Scientist: How does a small helical binder grip a surface where greasy patches lie among charged side chains? The target is ribonuclease P/MRP protein subunit POP5 from Ogataea, and the binder has 94 residues.

Target: MVRLKSRYILFEIIYPEPAEFFYRSRKDAILALHRPCDAKITPKLLVQEIKTALQNNFGDYGLSMAVSLSIKYFSNRTSTGIIRIHRDNVRYIVAALTLIRQLRGQDVIIKCSAVSGSIKKCEDKAIELSKQLMVDVNLLELFEDEDEK

Starting binder: QEEEEEERRREKKAMVRFNLEVLLEIAESLGGIDADSADRLLLAAFLDLSDDDDDFIALFELFPKFRKKLFSSSPEERLKIFEEAFRELERFLQ

Predicted complex (target, then binder):
Amino acid sequence: MVRLKSRYILFEIIYPEPAEFFYRSRKDAILALHRPCDAKITPKLLVQEIKTALQNNFGDYGLSMAVSLSIKYFSNRTSTGIIRIHRDNVRYIVAALTLIRQLRGQDVIIKCSAVSGSIKKCEDKAIELSKQLMVDVNLLELFEDEDEK
Amino acid sequence: QEEEEEERRREKKAMVRFNLEVLLEIAESLGGIDADSADRLLLAAFLDLSDDDDDFIALFELFPKFRKKLFSSSPEERLKIFEEAFRELERFLQ
């Protein structure tokens, strides 16, 4: 019996501003775009949105690509999650994330931030991205060492 | 630490390229590209490619140009506009 191999997709949900909004700096853009998700956004809602995007754009064939789809992790505070999917279907799921335009009436951009055969690597990357975000907006001084030089 | 940050940048550029390539596959499969999807992915790519305020300003001055073209064109024309934007983003991915 051939064992099906899984892949893990780390994704981020980003909230774009209206088209006329002007970002003063990279820091201001990061702060504006990286917001916590609505508390009512759940893994169940996300799975349904992904399946809807697959069906609307690729029909029943596309929906069949989500048979093994599950969300192993999701945090509203960091707007990040980890999807488990069969390795052959990864690109269809990434496509679906790209095609989702709104969550609960709010405009979103959902991007793939990592793909790995190991959930641990996706978890480590999620922590890294969260720390880097805090460094970029001056909320955490990750590399301040007065005695290291 | 500098090597660790260089690796992080390389991984980020690789993921931006991956997301854009998937969008191109979608566009070819569907016979065109939806302007909202292209606009949103380009915005995310511009933000990810910027390392400082100078990069951000340079990239973000290009973004309104492509956004305007995307929303004023036919679905067939949008694929060419997206490919043009992708080529300009590839310069930053190098």
């Amino acid at each position: 019996m051939v064992r099906l191999k899984s892949r893990y997709i780390l994704f981020e949900i980003i909230y774009p501003e209206p088209a006329e909004f002007f970002y003063r700096s990279r820091k201001d853009a990061i702060l504006a775009l990286h917001r916590p998700c609505d508390a009512k956004i759940t893994p169940k809602l996300l799975v349904q949105e992904i399946k809807t995007a697959l069906q609307n754009n690729f029909g029943d064939y596309g929906l069949s690509m989500a048979v093994s789809l599950s969300i192993k992790y999701f945090s509203n505070r960091t707007s990040t999650g980890i999807i488990r999917i069969h390795r052959d279907n990864v690109r269809y799921i990434v496509a679906a994330l790209t095609l989702i335009r709104q969550l609960r009436g709010q405009d979103v951009i959902i991007k793939c931030s990592a793909v790995s055969g190991s959930i641990k690597k996706c978890e480590d990357k999620a922590i890294e991205l969260s720390k880097q975000l805090m460094v970029d907006v001056n909320l955490l001084e990750l590399f301040e060492d007065e005695d290291e030089k | 630490q500098e090597e660790e940050e260089e690796e992080r940048r390389r991984e980020k550029k690789a993921m931006v390229r991956f997301n854009l390539e998937v969008l191109l596959e979608i566009a070819e499969s569907l016979g065109g590209i939806d302007a909202d999807s292209a606009d949103r992915l380009l915005l995310a790519a511009f933000l990810d490619l910027s390392d400082d305020d100078d990069d951000f300003i340079a990239l973000f001055e290009l973004f309104p140009k492509f956004r305007k073209k995307l929303f004023s064109s036919s679905p067939e024309e949008r694929l060419k506009i997206f490919e043009e934007a992708f080529r300009e983003l590839e310069r930053f991915l190098q």

Colleague: It has to cover those patches while accommodating the charges. All structures and binding effects here are inferred by computation, not measured.

Scientist: Each design is compared with the best so far, the working design. What about E11Q+F18I in helix 1?

Colleague: E11 forms a salt bridge with target K125, and F18 rests against target R91, V94 and C112. Predicted binding is much weaker, with no reliable placement of the binder. Losing the charge, the broad ring or both could explain it.

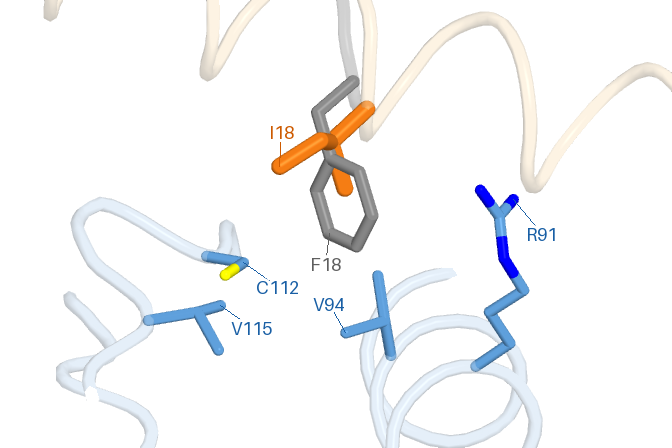
F18I near target R91, V94, C112 and V115, with the old side chain gray, the new one orange and target residues blue. Throughout, dashed lines are the polar contacts of just the one model drawn; the text goes by what most predictions agree on, which may be fewer bonds.

Scientist: And M15F+L43M?

Colleague: M15 in helix 1 lies across target strand residues C112, S113 and A114, while L43 in helix 2 meets target I109. The pair is predicted to be damaging. F15 adds target V115, but M43 leaves I109 and only grazes other residues. The rigid ring may fit less well, or the lost packing may matter.

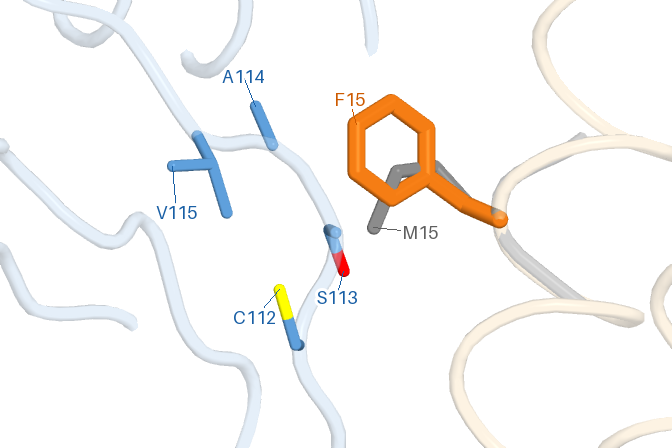
M15F beside target C112, S113, A114 and V115.

Scientist: What does R8I+E11S do?

Colleague: R8 in helix 1 pairs with target E128 and hydrogen-bonds to Q132, and E11 pairs with target K125. The predicted loss is large. I8 merely brushes E128, and S11 has no lasting contact. Removing both salt bridges probably loosens this end of the helix.

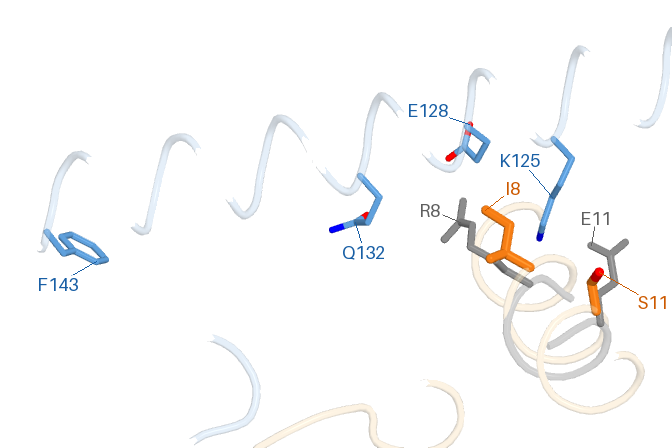
R8I+E11S near target K125, E128, Q132 and F143.

Scientist: How about E7R?

Colleague: E7, in helix 1, has no persistent target contact. Predicted binding is stronger, so this becomes the working design. R7 makes a salt bridge with target E128, which apparently outweighs its proximity to the positive K125 and the loss of binder D53's hydrogen bond to target R26.

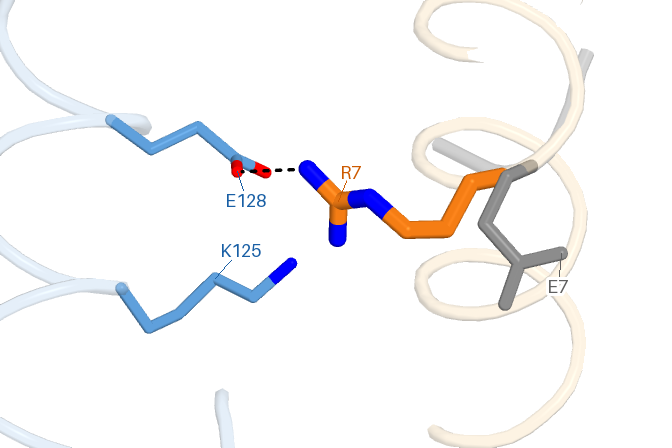
E7R with target K125 and E128.

Scientist: In helix 2, D36S+L41M?

Colleague: D36 pairs with target R101, and L41 sits against target T98. These swaps are predicted to be tolerated, without improving on the working design. S36 loses the bridge, while M41 keeps the T98 contact. The bridge seems dispensable, perhaps because binder D34 can also pair with R101.

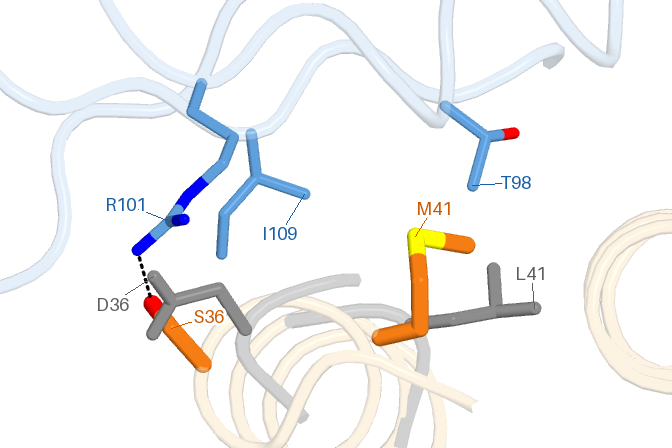
D36S+L41M near target T98, R101 and I109.

Scientist: What happens with E4V?

Colleague: E4, near the start of helix 1, lies close to the like charge of target E128. Predicted binding is unchanged, and the swap is left behind. V4 makes no regular contact, so the repulsion it removes is probably minor.

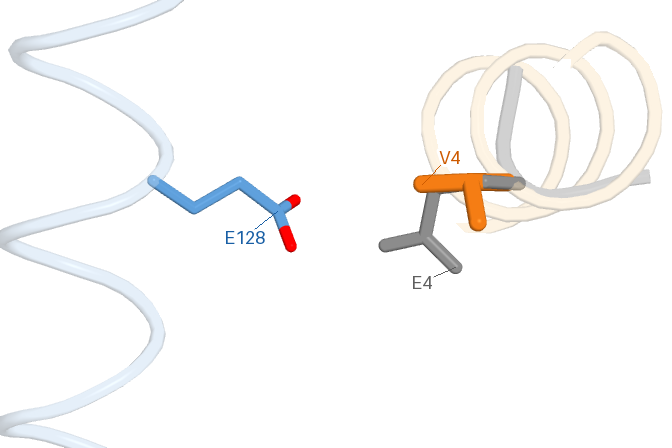
E4V near target E128.

Scientist: And D36E+R67F?

Colleague: D36 bridges to target R101, and R67 in helix 3 leans on target A19. This is expected to be a weaker binder. E36 hardly reaches R101, and F67 loses A19. Since serine at 36 is tolerated, suspicion falls on R67F, though the longer glutamate could carry its own cost.

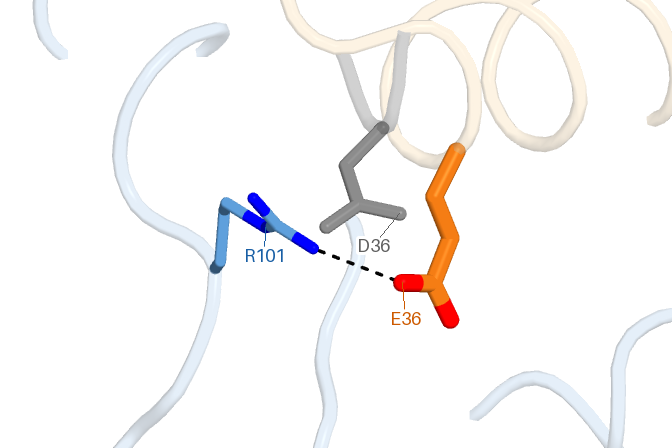
D36E beside target R101.

Scientist: What about L23D+F60A?

Colleague: L23 in helix 1 contacts target T98, and F60 in helix 3 just brushes target Y23. The predicted effect is neutral, so the working design stays. D23 hydrogen-bonds to T98, A60 grazes target F22, and binder L43, F46 and L47 settle against F22 or Y23. Those contacts may offset lost ones, including binder F56's with target A29.

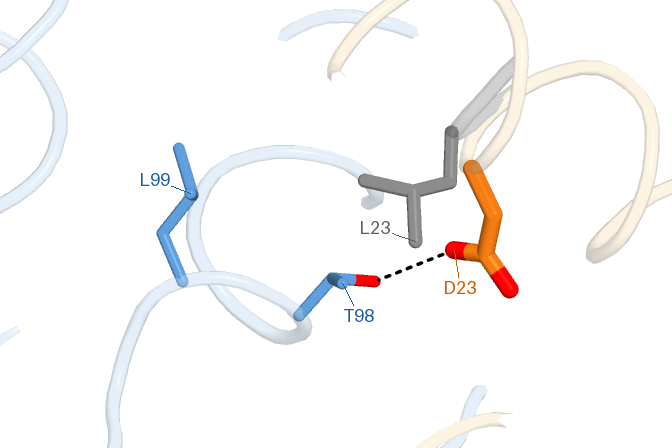
L23D near target T98 and L99.

Scientist: How does V22W+A44D fare?

Colleague: V22 in helix 1 nestles against target V94 and A95, while A44 in helix 2 lightly touches target I109 and K111. The combination is predicted to be severely damaging, and the binder finds no dependable position. Tryptophan may overfill a snug space, or aspartate may put charge against a greasy surface.

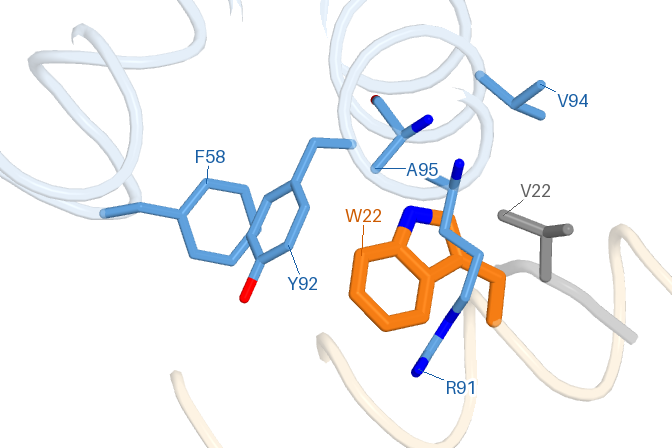
V22W among target F58, R91, Y92, V94 and A95.

Scientist: And E4D+E11D?

Colleague: E4 is near target E128, and E11 pairs with target K125. There is no predicted gain or loss, and neither swap is kept. D4 has no regular partner, but D11 retains the K125 bridge. A shorter acid appears sufficient at 11.

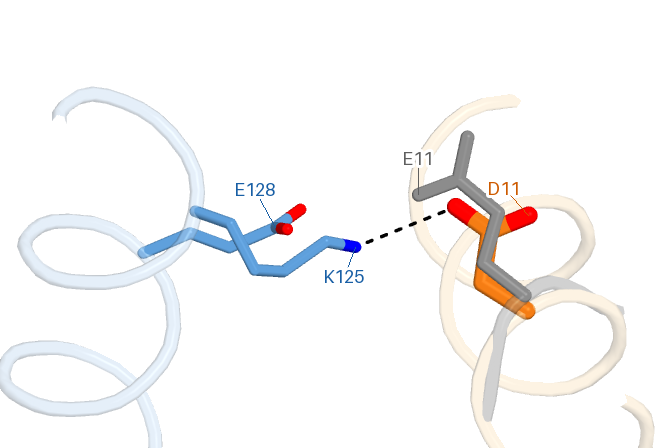
E11D with target K125 and E128.

Scientist: What of R8D+F60H?

Colleague: In the working design, R8 lies against target E128 and F60 skims target Y23. Predicted binding is weaker. H60 meets target F22, but D8 loses contact, and binder R7's bridge to E128 disappears too. Since a design with alanine at 60 is tolerated, the acid near E128 is the likelier cause.

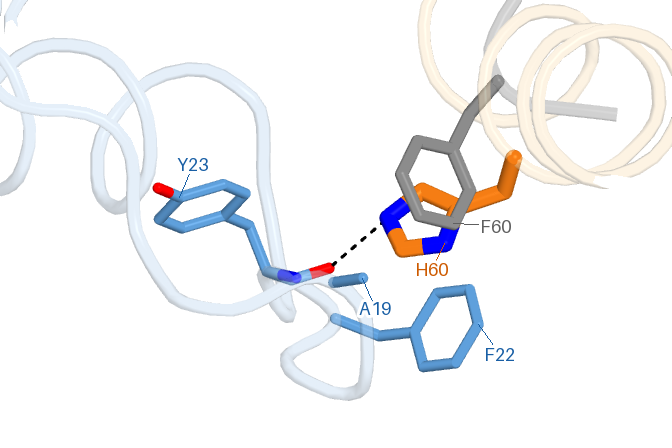
F60H near target A19, F22 and Y23.

Scientist: How about R8N+E25A?

Colleague: R8 rests on target E128, and E25, farther along helix 1, pairs with target R91. A large loss is predicted. N8 only grazes K125 and E128, A25 has no partner, and binder R7's bridge again vanishes. R8 may help position its neighbour, although losing the R91 bridge could matter as much.

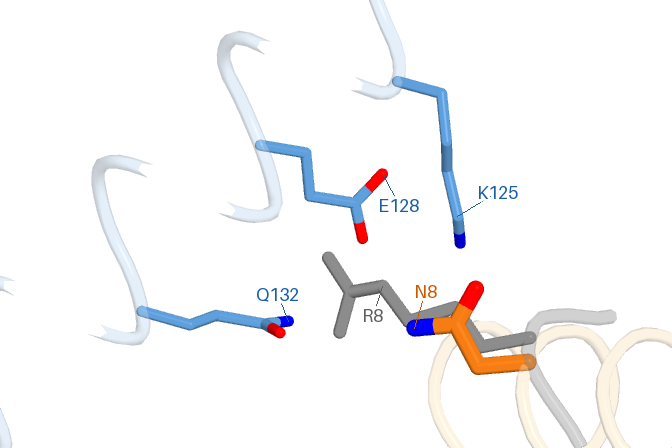
R8N near target K125, E128 and Q132.

Scientist: And R40D+L43W, in helix 2?

Colleague: R40 hydrogen-bonds to the target backbone at R101 and V108, pairs with D107 and lies against I109. L43 lightly contacts target P16 and I109. This is expected to be a far weaker binder, and its placement is uncertain. Aspartate could repel D107 and the backbone carbonyls, while tryptophan could crowd the interface.

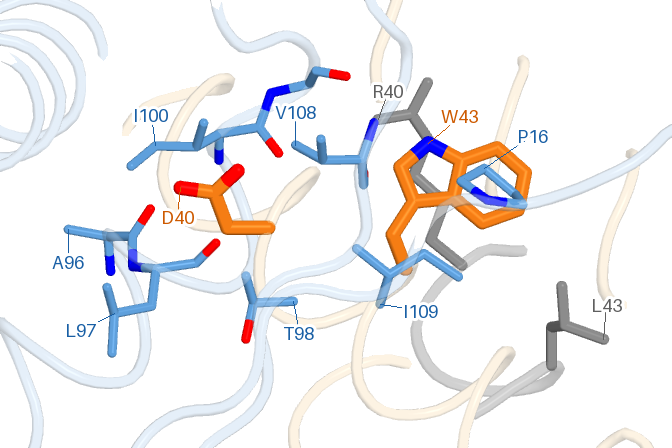
R40D+L43W, superimposed on the working design, near target P16, T98, R101, V108 and I109.

Scientist: What does F18W+E21R do?

Colleague: F18 covers target R91, V94 and C112, and E21, also in helix 1, just reaches R91. Predicted binding is much weaker, with no trustworthy arrangement of the complex. The larger ring may not fit, and the new arginine may repel R91.

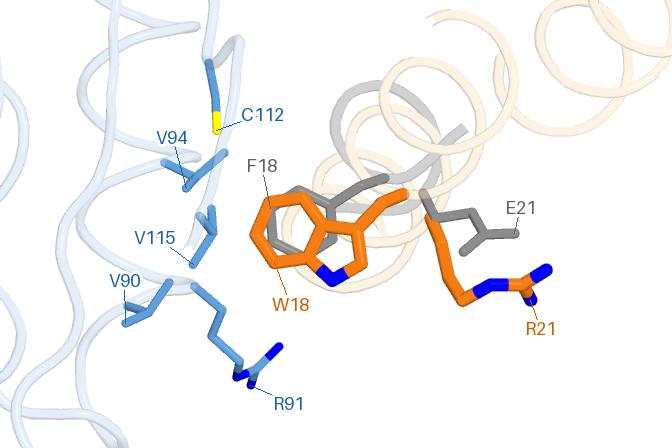
F18W+E21R near target V90, R91, V94, C112 and V115.

Scientist: What about I26V+R40N?

Colleague: I26 in helix 1 touches target F58 and A95, while R40 has its backbone hydrogen bonds and its bridge to target D107. The pair is predicted to be advantageous, and both swaps join the working design. V26 meets target F58 and L99, and N40 keeps I109 but gives up the bridge. The contacts don't readily explain the gain, though arginine is evidently not required at 40.

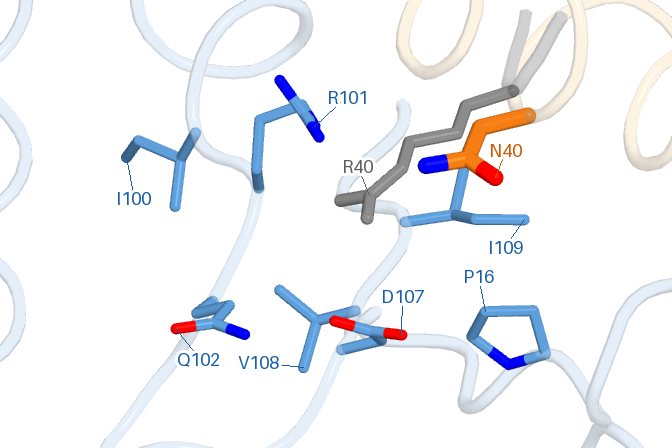
R40N near target R101, D107, V108 and I109.

Scientist: And N19Q?

Colleague: N19 in helix 1 sits against target C112 and hydrogen-bonds to its backbone. The result is a predicted loss. Yet Q19 keeps that bond and adds bonds to target T98 and the I110 backbone, while binder F18 loses C112. Perhaps the longer side chain disturbs the neighbouring ring, or costs more to hold still.

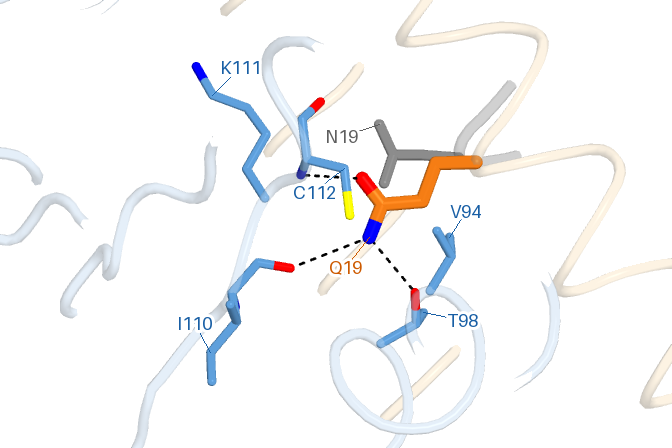
N19Q among target V94, T98, I110, K111 and C112.

Scientist: How does E11I+E25M fare?

Colleague: E11 and E25 pair with target K125 and R91, respectively. Predicted binding is far weaker. The binder sits differently, and neither new side chain holds a target contact. The two acids probably help align helix 1, which nonpolar replacements cannot do through charge.

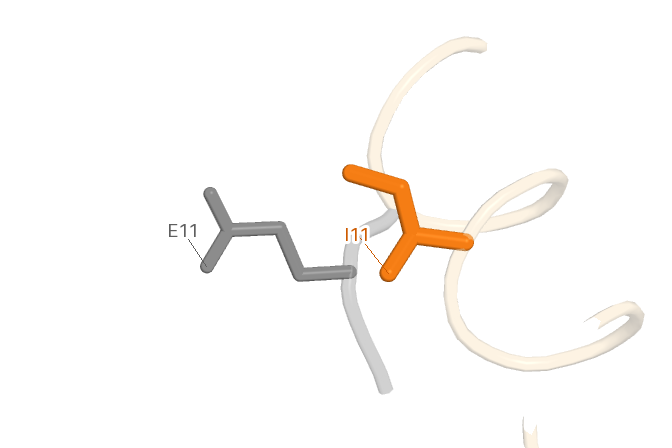
E11I with the two designs superimposed and no target residue near enough to draw.

Scientist: And L47V+P64Y?

Colleague: L47 in helix 2 touches target I30, and P64 in helix 3 has no lasting contact. This brings a predicted gain, and both swaps are kept. V47 meets target L33, while Y64 lies against target F22 and hydrogen-bonds to the Y23 backbone. That new foothold is a plausible cause, and removing proline may steady the helix, but neither swap is assessed alone.

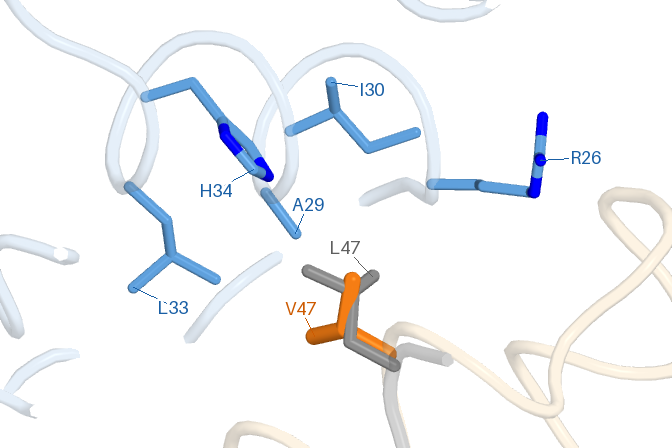
L47V near target R26, A29, I30, L33 and H34.

Scientist: Which design is best overall?

Colleague: The one carrying E7R+I26V+R40N+L47V+P64Y. It is expected to be a much stronger binder than the start, and its interface is modelled with confidence.

Final binder: QEEEEERRRREKKAMVRFNLEVLLEVAESLGGIDADSADNLLLAAFVDLSDDDDDFIALFELFYKFRKKLFSSSPEERLKIFEEAFRELERFLQ

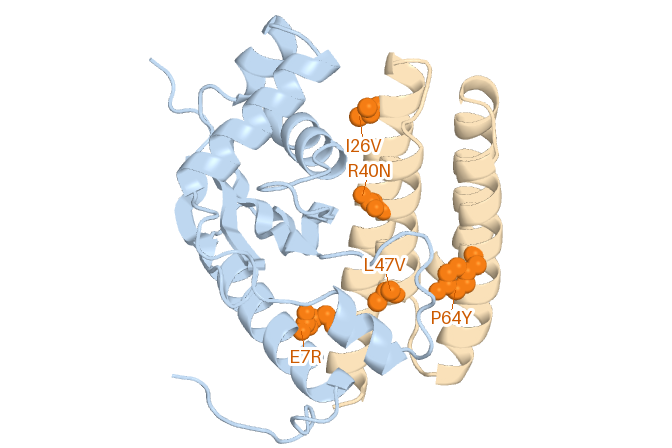
The final complex, with the target pale blue, the binder pale orange and side chains that differ from the start as orange spheres.

Scientist: So what does this target want from a binder?

Colleague: The predictions favor matched charges along helix 1: arginines at 7 and 8 facing target E128, an acid at 11 for K125, and glutamate at 25 for R91. Between them, binder M15, F18 and V22 cover the target's surface around V94 and C112, and N19 bonds to its backbone, where asparagine is preferred to glutamine.

Elsewhere they favor compact V26 against target F58 and L99, neutral N40 beside I109, and V47 against L33. Aromatic F56 and Y64 meet the target's loop around F22 and Y23, with R67 beside A19. Binder positions 4, 23, 36, 41 and 60 appear to allow some variation.

They argue against removing the charges at 8, 11 or 25, enlarging 15, 18, 22 or 43, and putting acids at 40 or 44, although these warnings all come from paired swaps. Extra hydrogen bonds alone do not guarantee stronger predicted binding.